The starting design was a 74-residue, four-helix minibinder set against 2-oxo-4-hydroxy-4-carboxy-5-ureidoimidazoline decarboxylase from Didymodactylos carnosus. All structures and binding effects described here were predicted by computer, and none was measured at the bench.

Target sequence: MTHSLTEINSLTEDEFVLLFGSIYEKTPSIAQQTWISCPFKSLTDLHEHMVDVVNHLSNDDKLKLIRSHPDLGSRMKMSSESVNEQSSLGLDRLTPDEYKQFQQINDEYKQKFGIPFICAVKHHKTREAILRAYEERLKHDTIDKEIEQALIEINQIAKFRLMDLVQE

Starting binder sequence: MDEELKEYLKKLSKEEAISDAAFIAAAALYTGQTDYAEEVVEILADIYPEDEEERKKMFMGYFLFYLEIFLKSQ

The binder sat mainly on its second and fourth helices. Its F23, Y66, I69 and F70 gathered around the target's F102, while its Q33, in the loop after helix 2, hydrogen-bonded to the target backbone at C119, V121 and K122. Near the binder's N-terminus, D2 and E4 lay against target K125.

The first candidate combined three binder swaps: L to A at position 5, A to R at position 27 and K to Y at position 57. L5 had grazed target K125, A27 had brushed target V121 and I130, and K57 had rested on target L89. The set was predicted to be strongly deleterious and was dropped. No reliable bound arrangement emerged. Arginine may have crowded the space around position 27, but no single swap could be blamed.

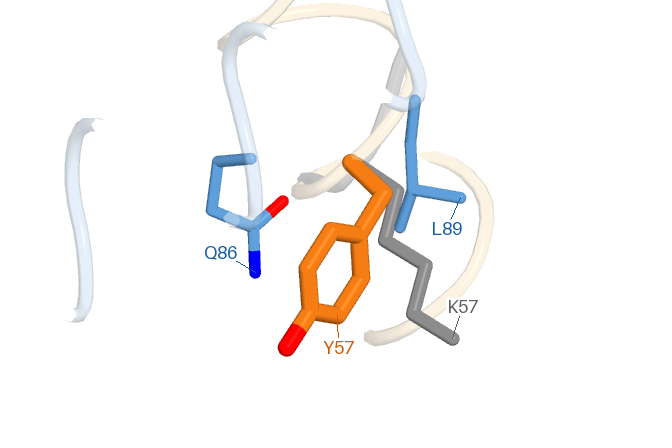
K to Y at position 57, overlaid on the earlier design's pose, with the old side chain in gray, the new one in orange and target Q86 and L89 in blue. The close-ups each come from a single predicted structure, whose polar contacts are dashed; some don't hold up in repeat predictions, and the text doesn't count them.

Next came V to A at position 41, L to E at position 64 and F to M at position 65. V41, in helix 3, had no lasting target contact, while in helix 4, L64 touched target V83 and F65 met target L91 and Y99. Predicted to be beneficial, this candidate became the best design so far. E64 lay against target M78 and hydrogen-bonded to S87, M65 kept the old partners and added target L94, and A41 stayed out of the interface. A new polar bond and a more flexible hydrophobic side chain may both have helped, though their effects were not separated.

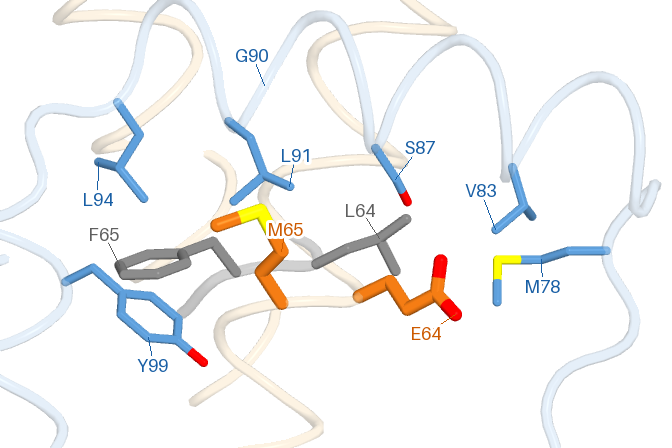
F to M at position 65 and L to E at position 64, with target M78, V83, S87, L91, L94 and Y99.

Swapping F to W at position 59 enlarged a helix 4 residue that had no regular partner on the target. The prediction was strongly deleterious, so phenylalanine stayed. Tryptophan found no partner either. Binder E39 gained a salt bridge to target K122, but Y30 lost a backbone hydrogen bond with target D71, and M65 and I69 lost packing on target L91 and N106, respectively. The larger ring may have disturbed the interface from within the binder.

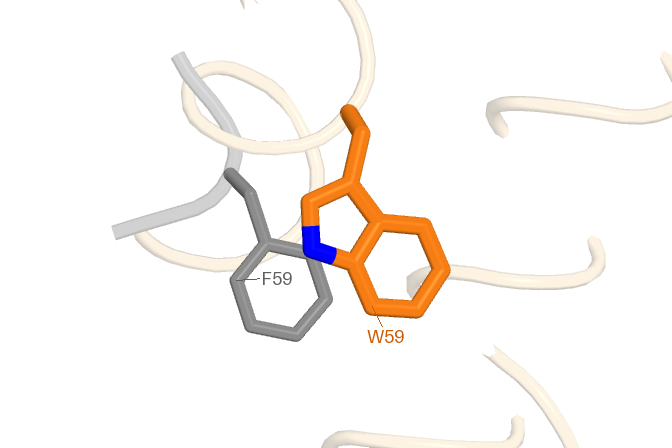
F to W at position 59, with no target residue near enough to draw.

In helix 2, E to Q at position 16 removed the charge from another residue without a steady target contact. This swap was predicted to be beneficial and was carried forward. Q16 hydrogen-bonded to target E98, although binder D20 now sat near that same acid and F23 lost touch with target L131. An amide can donate a hydrogen bond to a carboxylate that glutamate would repel, which plausibly explains the gain.

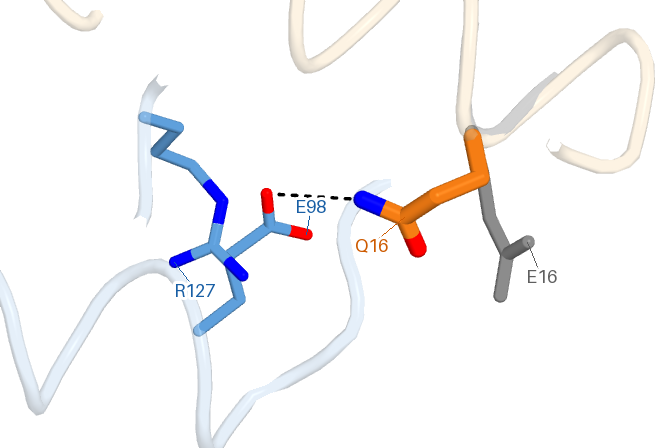
E to Q at position 16, with target E98 and R127.

The swap of F to T at position 23 replaced a ring nestled among target F102, R127 and I130. It came out as strongly deleterious in the prediction and was discarded. The binder could no longer be placed with confidence, probably because small, polar threonine could not fill the space that phenylalanine had occupied.

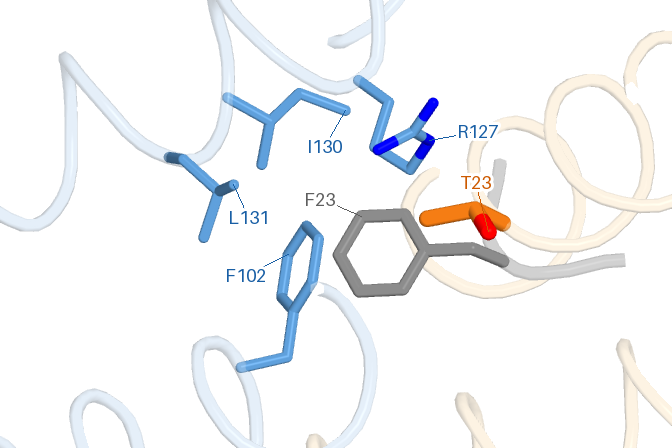
F to T at position 23, with target F102, R127, I130 and L131.

Another candidate carried M to F at position 60, where the methionine had made no consistent target contact. Its predicted effect was neutral, leaving the best design so far unchanged. F60 reached target M78, and binder E64 formed a salt bridge with target R75, but these additions apparently brought little net benefit.

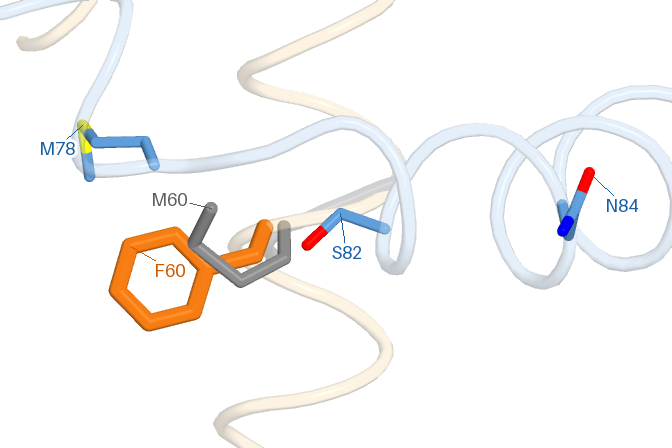
M to F at position 60, with target M78, S82 and N84.

With I to L at position 24, a helix 2 side chain resting on target T126 changed shape but not size. This was predicted to be deleterious, and isoleucine was retained. Leucine touched target V121 and K125 as well as T126, and binder E4 gained a salt bridge to K125. However, D2 lost its packing on that lysine and Q33 lost its hydrogen bond to the backbone of target K122. The different branching may have nudged neighboring interactions out of place.

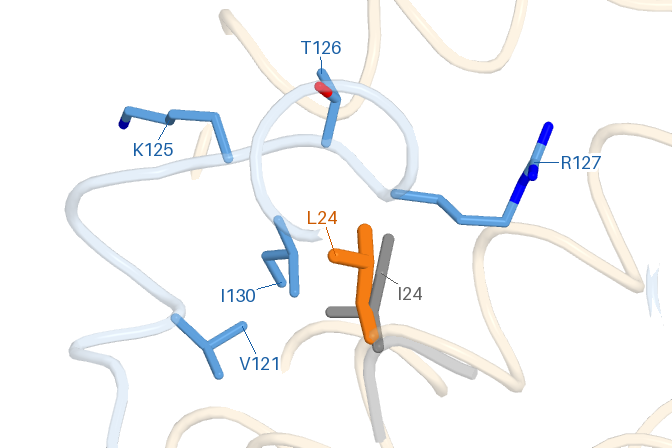
I to L at position 24, with target V121, K125, T126, R127 and I130.

Swapping D to E at position 2 lengthened an acid that both pressed against target K125 and formed a salt bridge with it. The candidate was computed to be deleterious and set aside. E2 kept the salt bridge but lost the packing. Binder E4 also paired with K125, and F23 and F70 picked up target L131 and Y134, respectively. The shorter aspartate perhaps fitted more snugly, though the contacts gave no clear explanation.

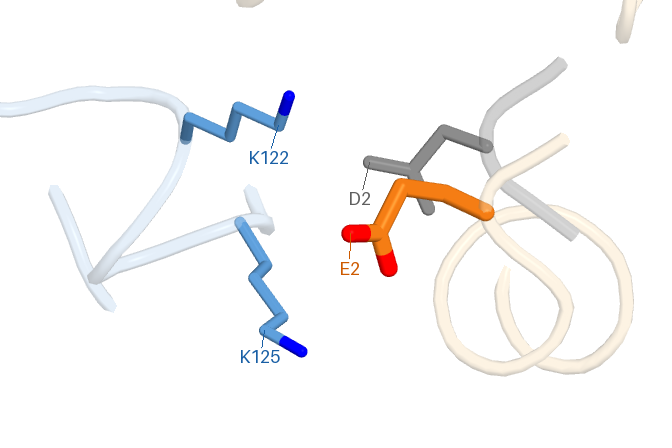
D to E at position 2, with target K122 and K125.

At the binder's other end, Q to M at position 74 changed a residue lying against target P116. The prediction was neutral, and the swap was not kept. Methionine settled against target K110, G114 and I115 instead, seemingly an even trade at the chain's tip.

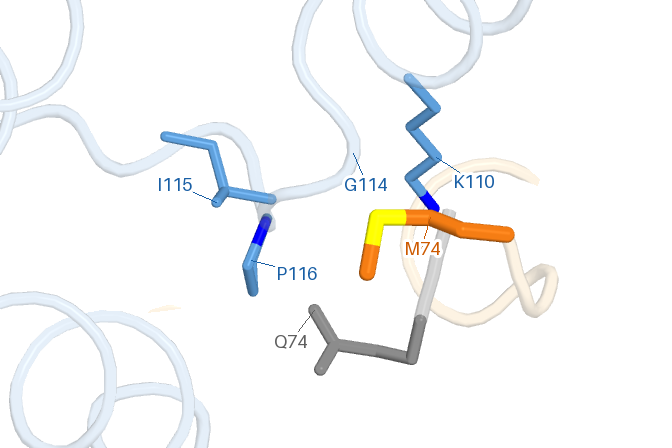
Q to M at position 74, with the old binder overlaid on the new pose beside target K110, G114, I115 and P116.

Then came Y to I at position 30. The tyrosine had leaned on target P70 while its backbone hydrogen-bonded to that of target D71. A strongly deleterious effect was predicted, so Y30 remained. The candidate had no dependable bound pose. Aromatic rings stack well against proline, and branched isoleucine probably could not offer the same flat surface.

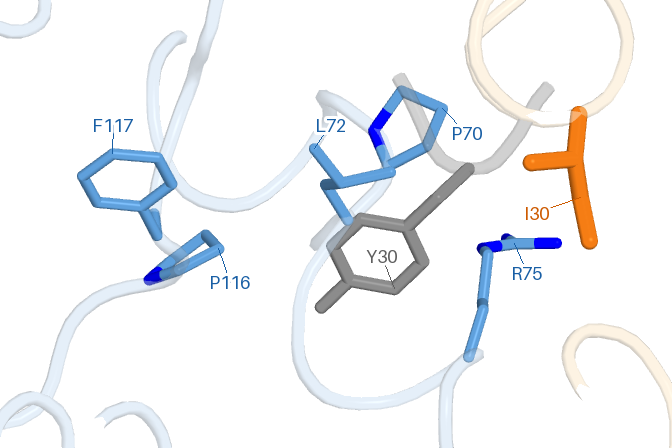
Y to I at position 30, with target P70, L72, R75, P116 and F117.

In helix 1, L to Y at position 5 put a ring where leucine had only skimmed target K125. It was predicted to be strongly deleterious and went no further. Y5 lay against target K125 and T126, and the binder shifted. Its S19 and D20 gained hydrogen bonds to target R127, but D20 lost its packing there and Q16 lost its bond to target E98. Making room for tyrosine may have pushed the binder into a poorer overall fit.

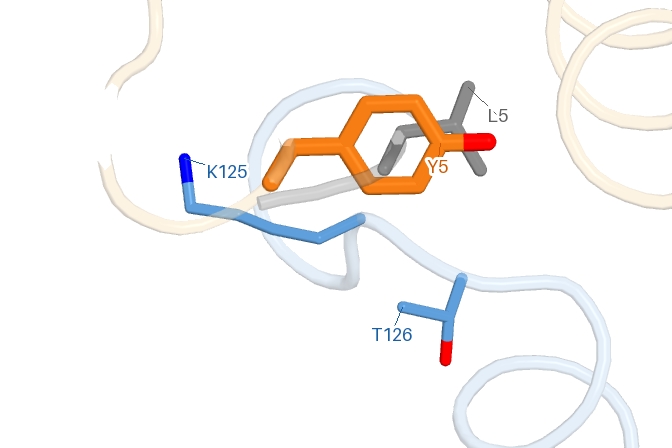
L to Y at position 5, with target K125 and T126.

A charge reversal, E to K at position 68, altered a helix 4 residue with no lasting target contact. It was predicted to be neutral and was not adopted. Lysine also stayed clear of the target, suggesting that charge mattered little here.

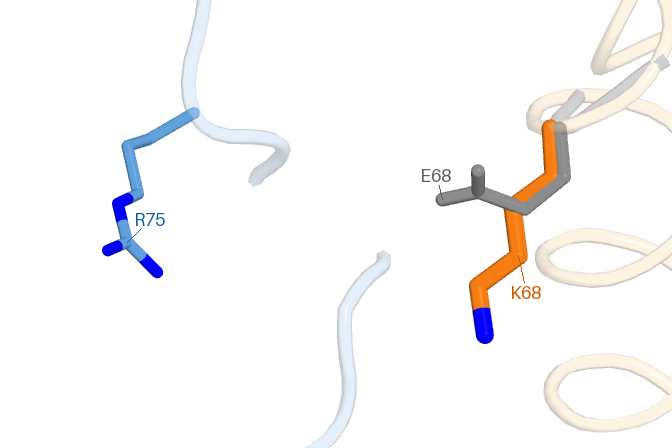
E to K at position 68, with target R75.

The swap of E to G at position 4 removed a side chain that had rested on target K125. The computed effect was strongly deleterious, and glutamate stayed. Glycine made no steady contact, and binder D2 lost its packing on K125 too, although F23 regained target L131. Losing an acid beside the lysine probably hurt, and glycine may also have loosened helix 1.

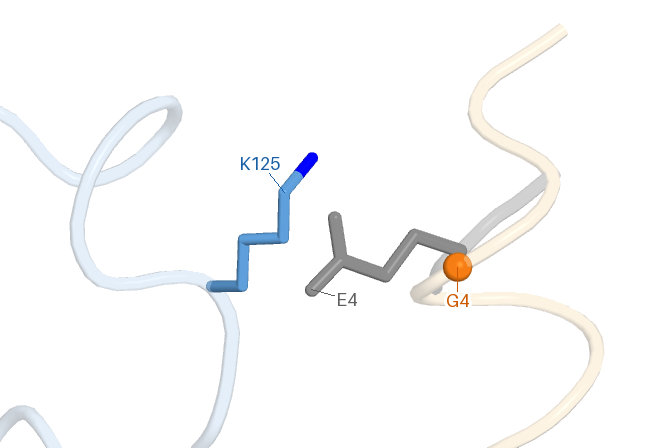
E to G at position 4, with target K125.

Next was Q to L at position 33. This loop glutamine had hydrogen-bonded to the target backbone at C119, V121 and K122 while touching A120, V121 and I157. Predicted to be strongly deleterious, the swap was dropped. Leucine held on to only target I157, which binder T31 now touched as well. A hydrocarbon side chain cannot form hydrogen bonds, so it likely left this stretch of target backbone unsatisfied.

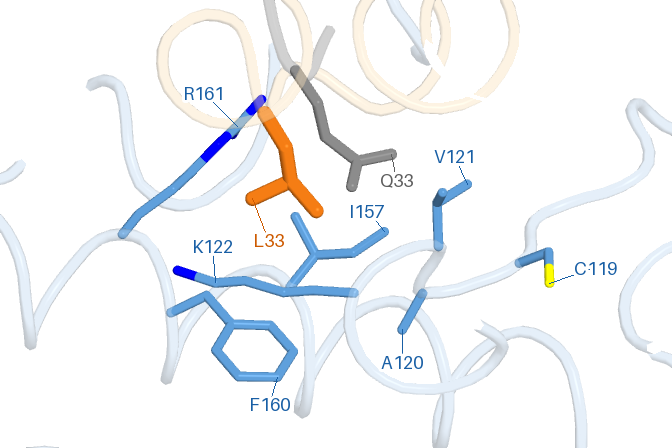
Q to L at position 33, with target C119, A120, V121, K122 and I157.

Another candidate replaced the same backbone-binding glutamine by swapping Q to E at position 33. The change was predicted to be beneficial and joined the best design so far. E33 preserved the packing and the hydrogen bonds to target V121 and K122, though not the one to C119, and the backbone of binder T31 gained a bond to target H69. A carboxylate is a good acceptor for backbone NH groups, and the positive charge of nearby target K122 may have favored it further.

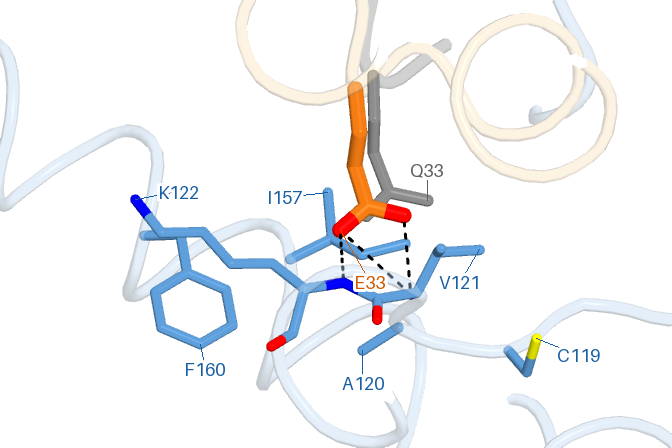
Q to E at position 33, with target C119, A120, V121, K122 and I157.

Three swaps then came together: E to P at position 4, A to F at position 27 and Y to F at position 66. E4 had touched target K125, A27 had lightly met target V121 and I130, and Y66 had lain against target Y99 and F102. The combination was strongly deleterious in the prediction and was not kept. P4 still met K125, F27 pressed into target F117, C119, V121 and I130, and F66 retained only Y99. Contacts also rearranged elsewhere, with binder T31 losing its bond to target H69. Bulk at position 27 was a plausible cause, but the other swaps could have contributed.

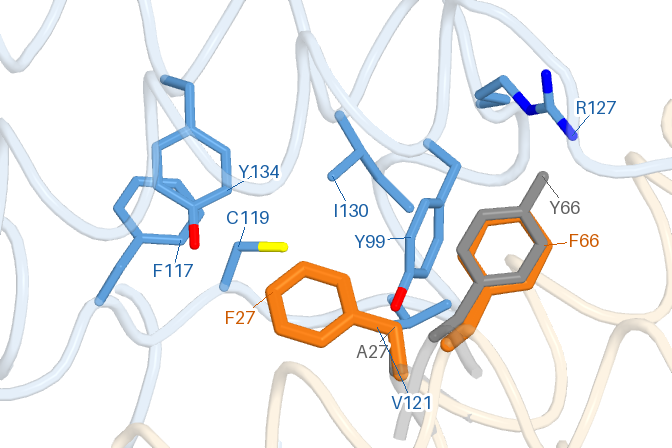
A to F at position 27 and Y to F at position 66, with target Y99, F117, C119, V121 and I130.

Swapping F to Y at position 23 added a hydroxyl to the ring lying among target F102, R127 and I130. This was predicted to be strongly deleterious, so phenylalanine remained. Tyrosine kept those partners, but binder I69 and K72 lost backbone hydrogen bonds to target N106 and K110, and F70 came off target F102. New contacts formed with target R93 and between Q74 and target K110. The hydroxyl may have fitted this largely hydrophobic spot poorly, unsettling helix 4.

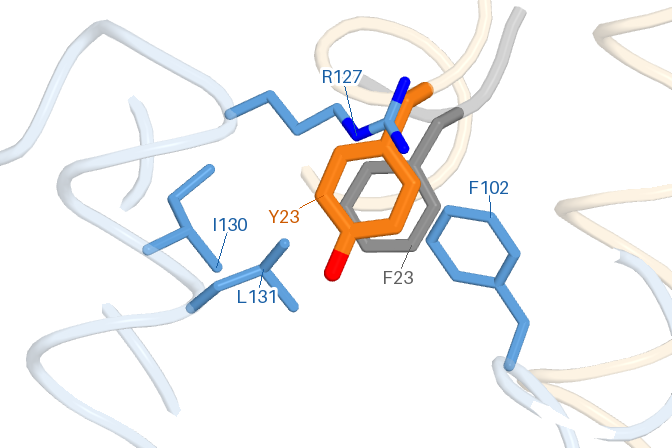
F to Y at position 23, with target F102, R127, I130 and L131.

With A to D at position 28, an acid replaced a methyl group that sat against target V121. The prediction was strongly deleterious, and alanine was retained. D28 still touched V121, but binder E33 lost its packing on target A120, T31 traded its bond to target H69 for contacts with C119, and E4 exchanged packing on target K125 for a salt bridge. Pressing a charge against a hydrophobic valine was probably costly.

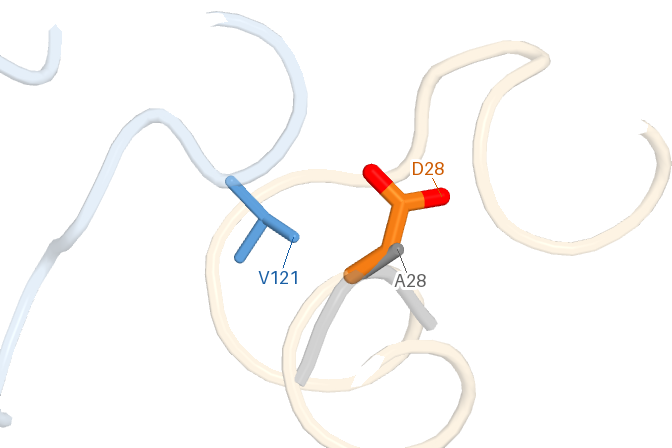
A to D at position 28, with target V121.

The best design overall carried E to Q at position 16, Q to E at position 33, V to A at position 41, L to E at position 64 and F to M at position 65. Together, these swaps were predicted to be strongly beneficial relative to the start, and the interface was modelled with confidence.

Final binder sequence: MDEELKEYLKKLSKEQAISDAAFIAAAALYTGETDYAEEVAEILADIYPEDEEERKKMFMGYFEMYLEIFLKSQ

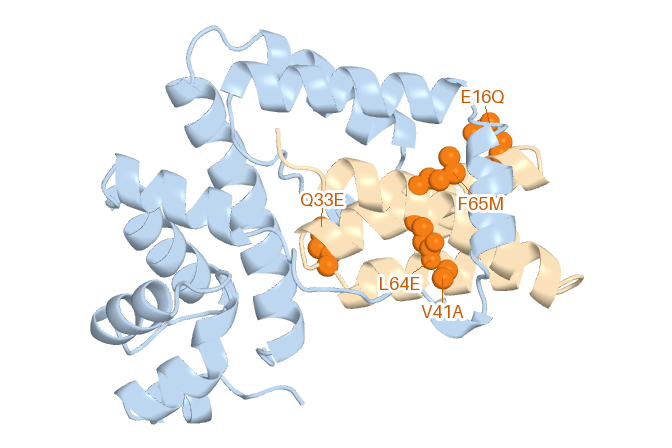
The whole final complex, with the target in pale blue, the binder in pale orange and the side chains that differ from the start as orange spheres.

For this target, the predictions favored a binder with phenylalanine at position 23 against target F102, R127 and I130, tyrosine at 30 against target P70, and a hydrogen-bond acceptor at 33, preferably glutamate, facing the backbone of target V121 and K122. On helix 4, hydrophobic and aromatic side chains at 62, 65, 66, 69 and 70 covered the target surface around L91, Y99 and F102. Aspartate at 2 and glutamate at 4 suited target K125. Glutamine at 16 was preferred to glutamate, and A41, E64 and M65 were favored as a group, although neither Q16 nor E64 kept a steady contact in the final model.

The predictions argued against a hydroxyl-bearing side chain at binder position 23, leucine at 24 or 33, an acid at 28, and added bulk at 5, 59 and possibly 27. Extra contacts alone were a poor guide, since several candidates gained them while disturbing existing ones and were predicted to bind less well.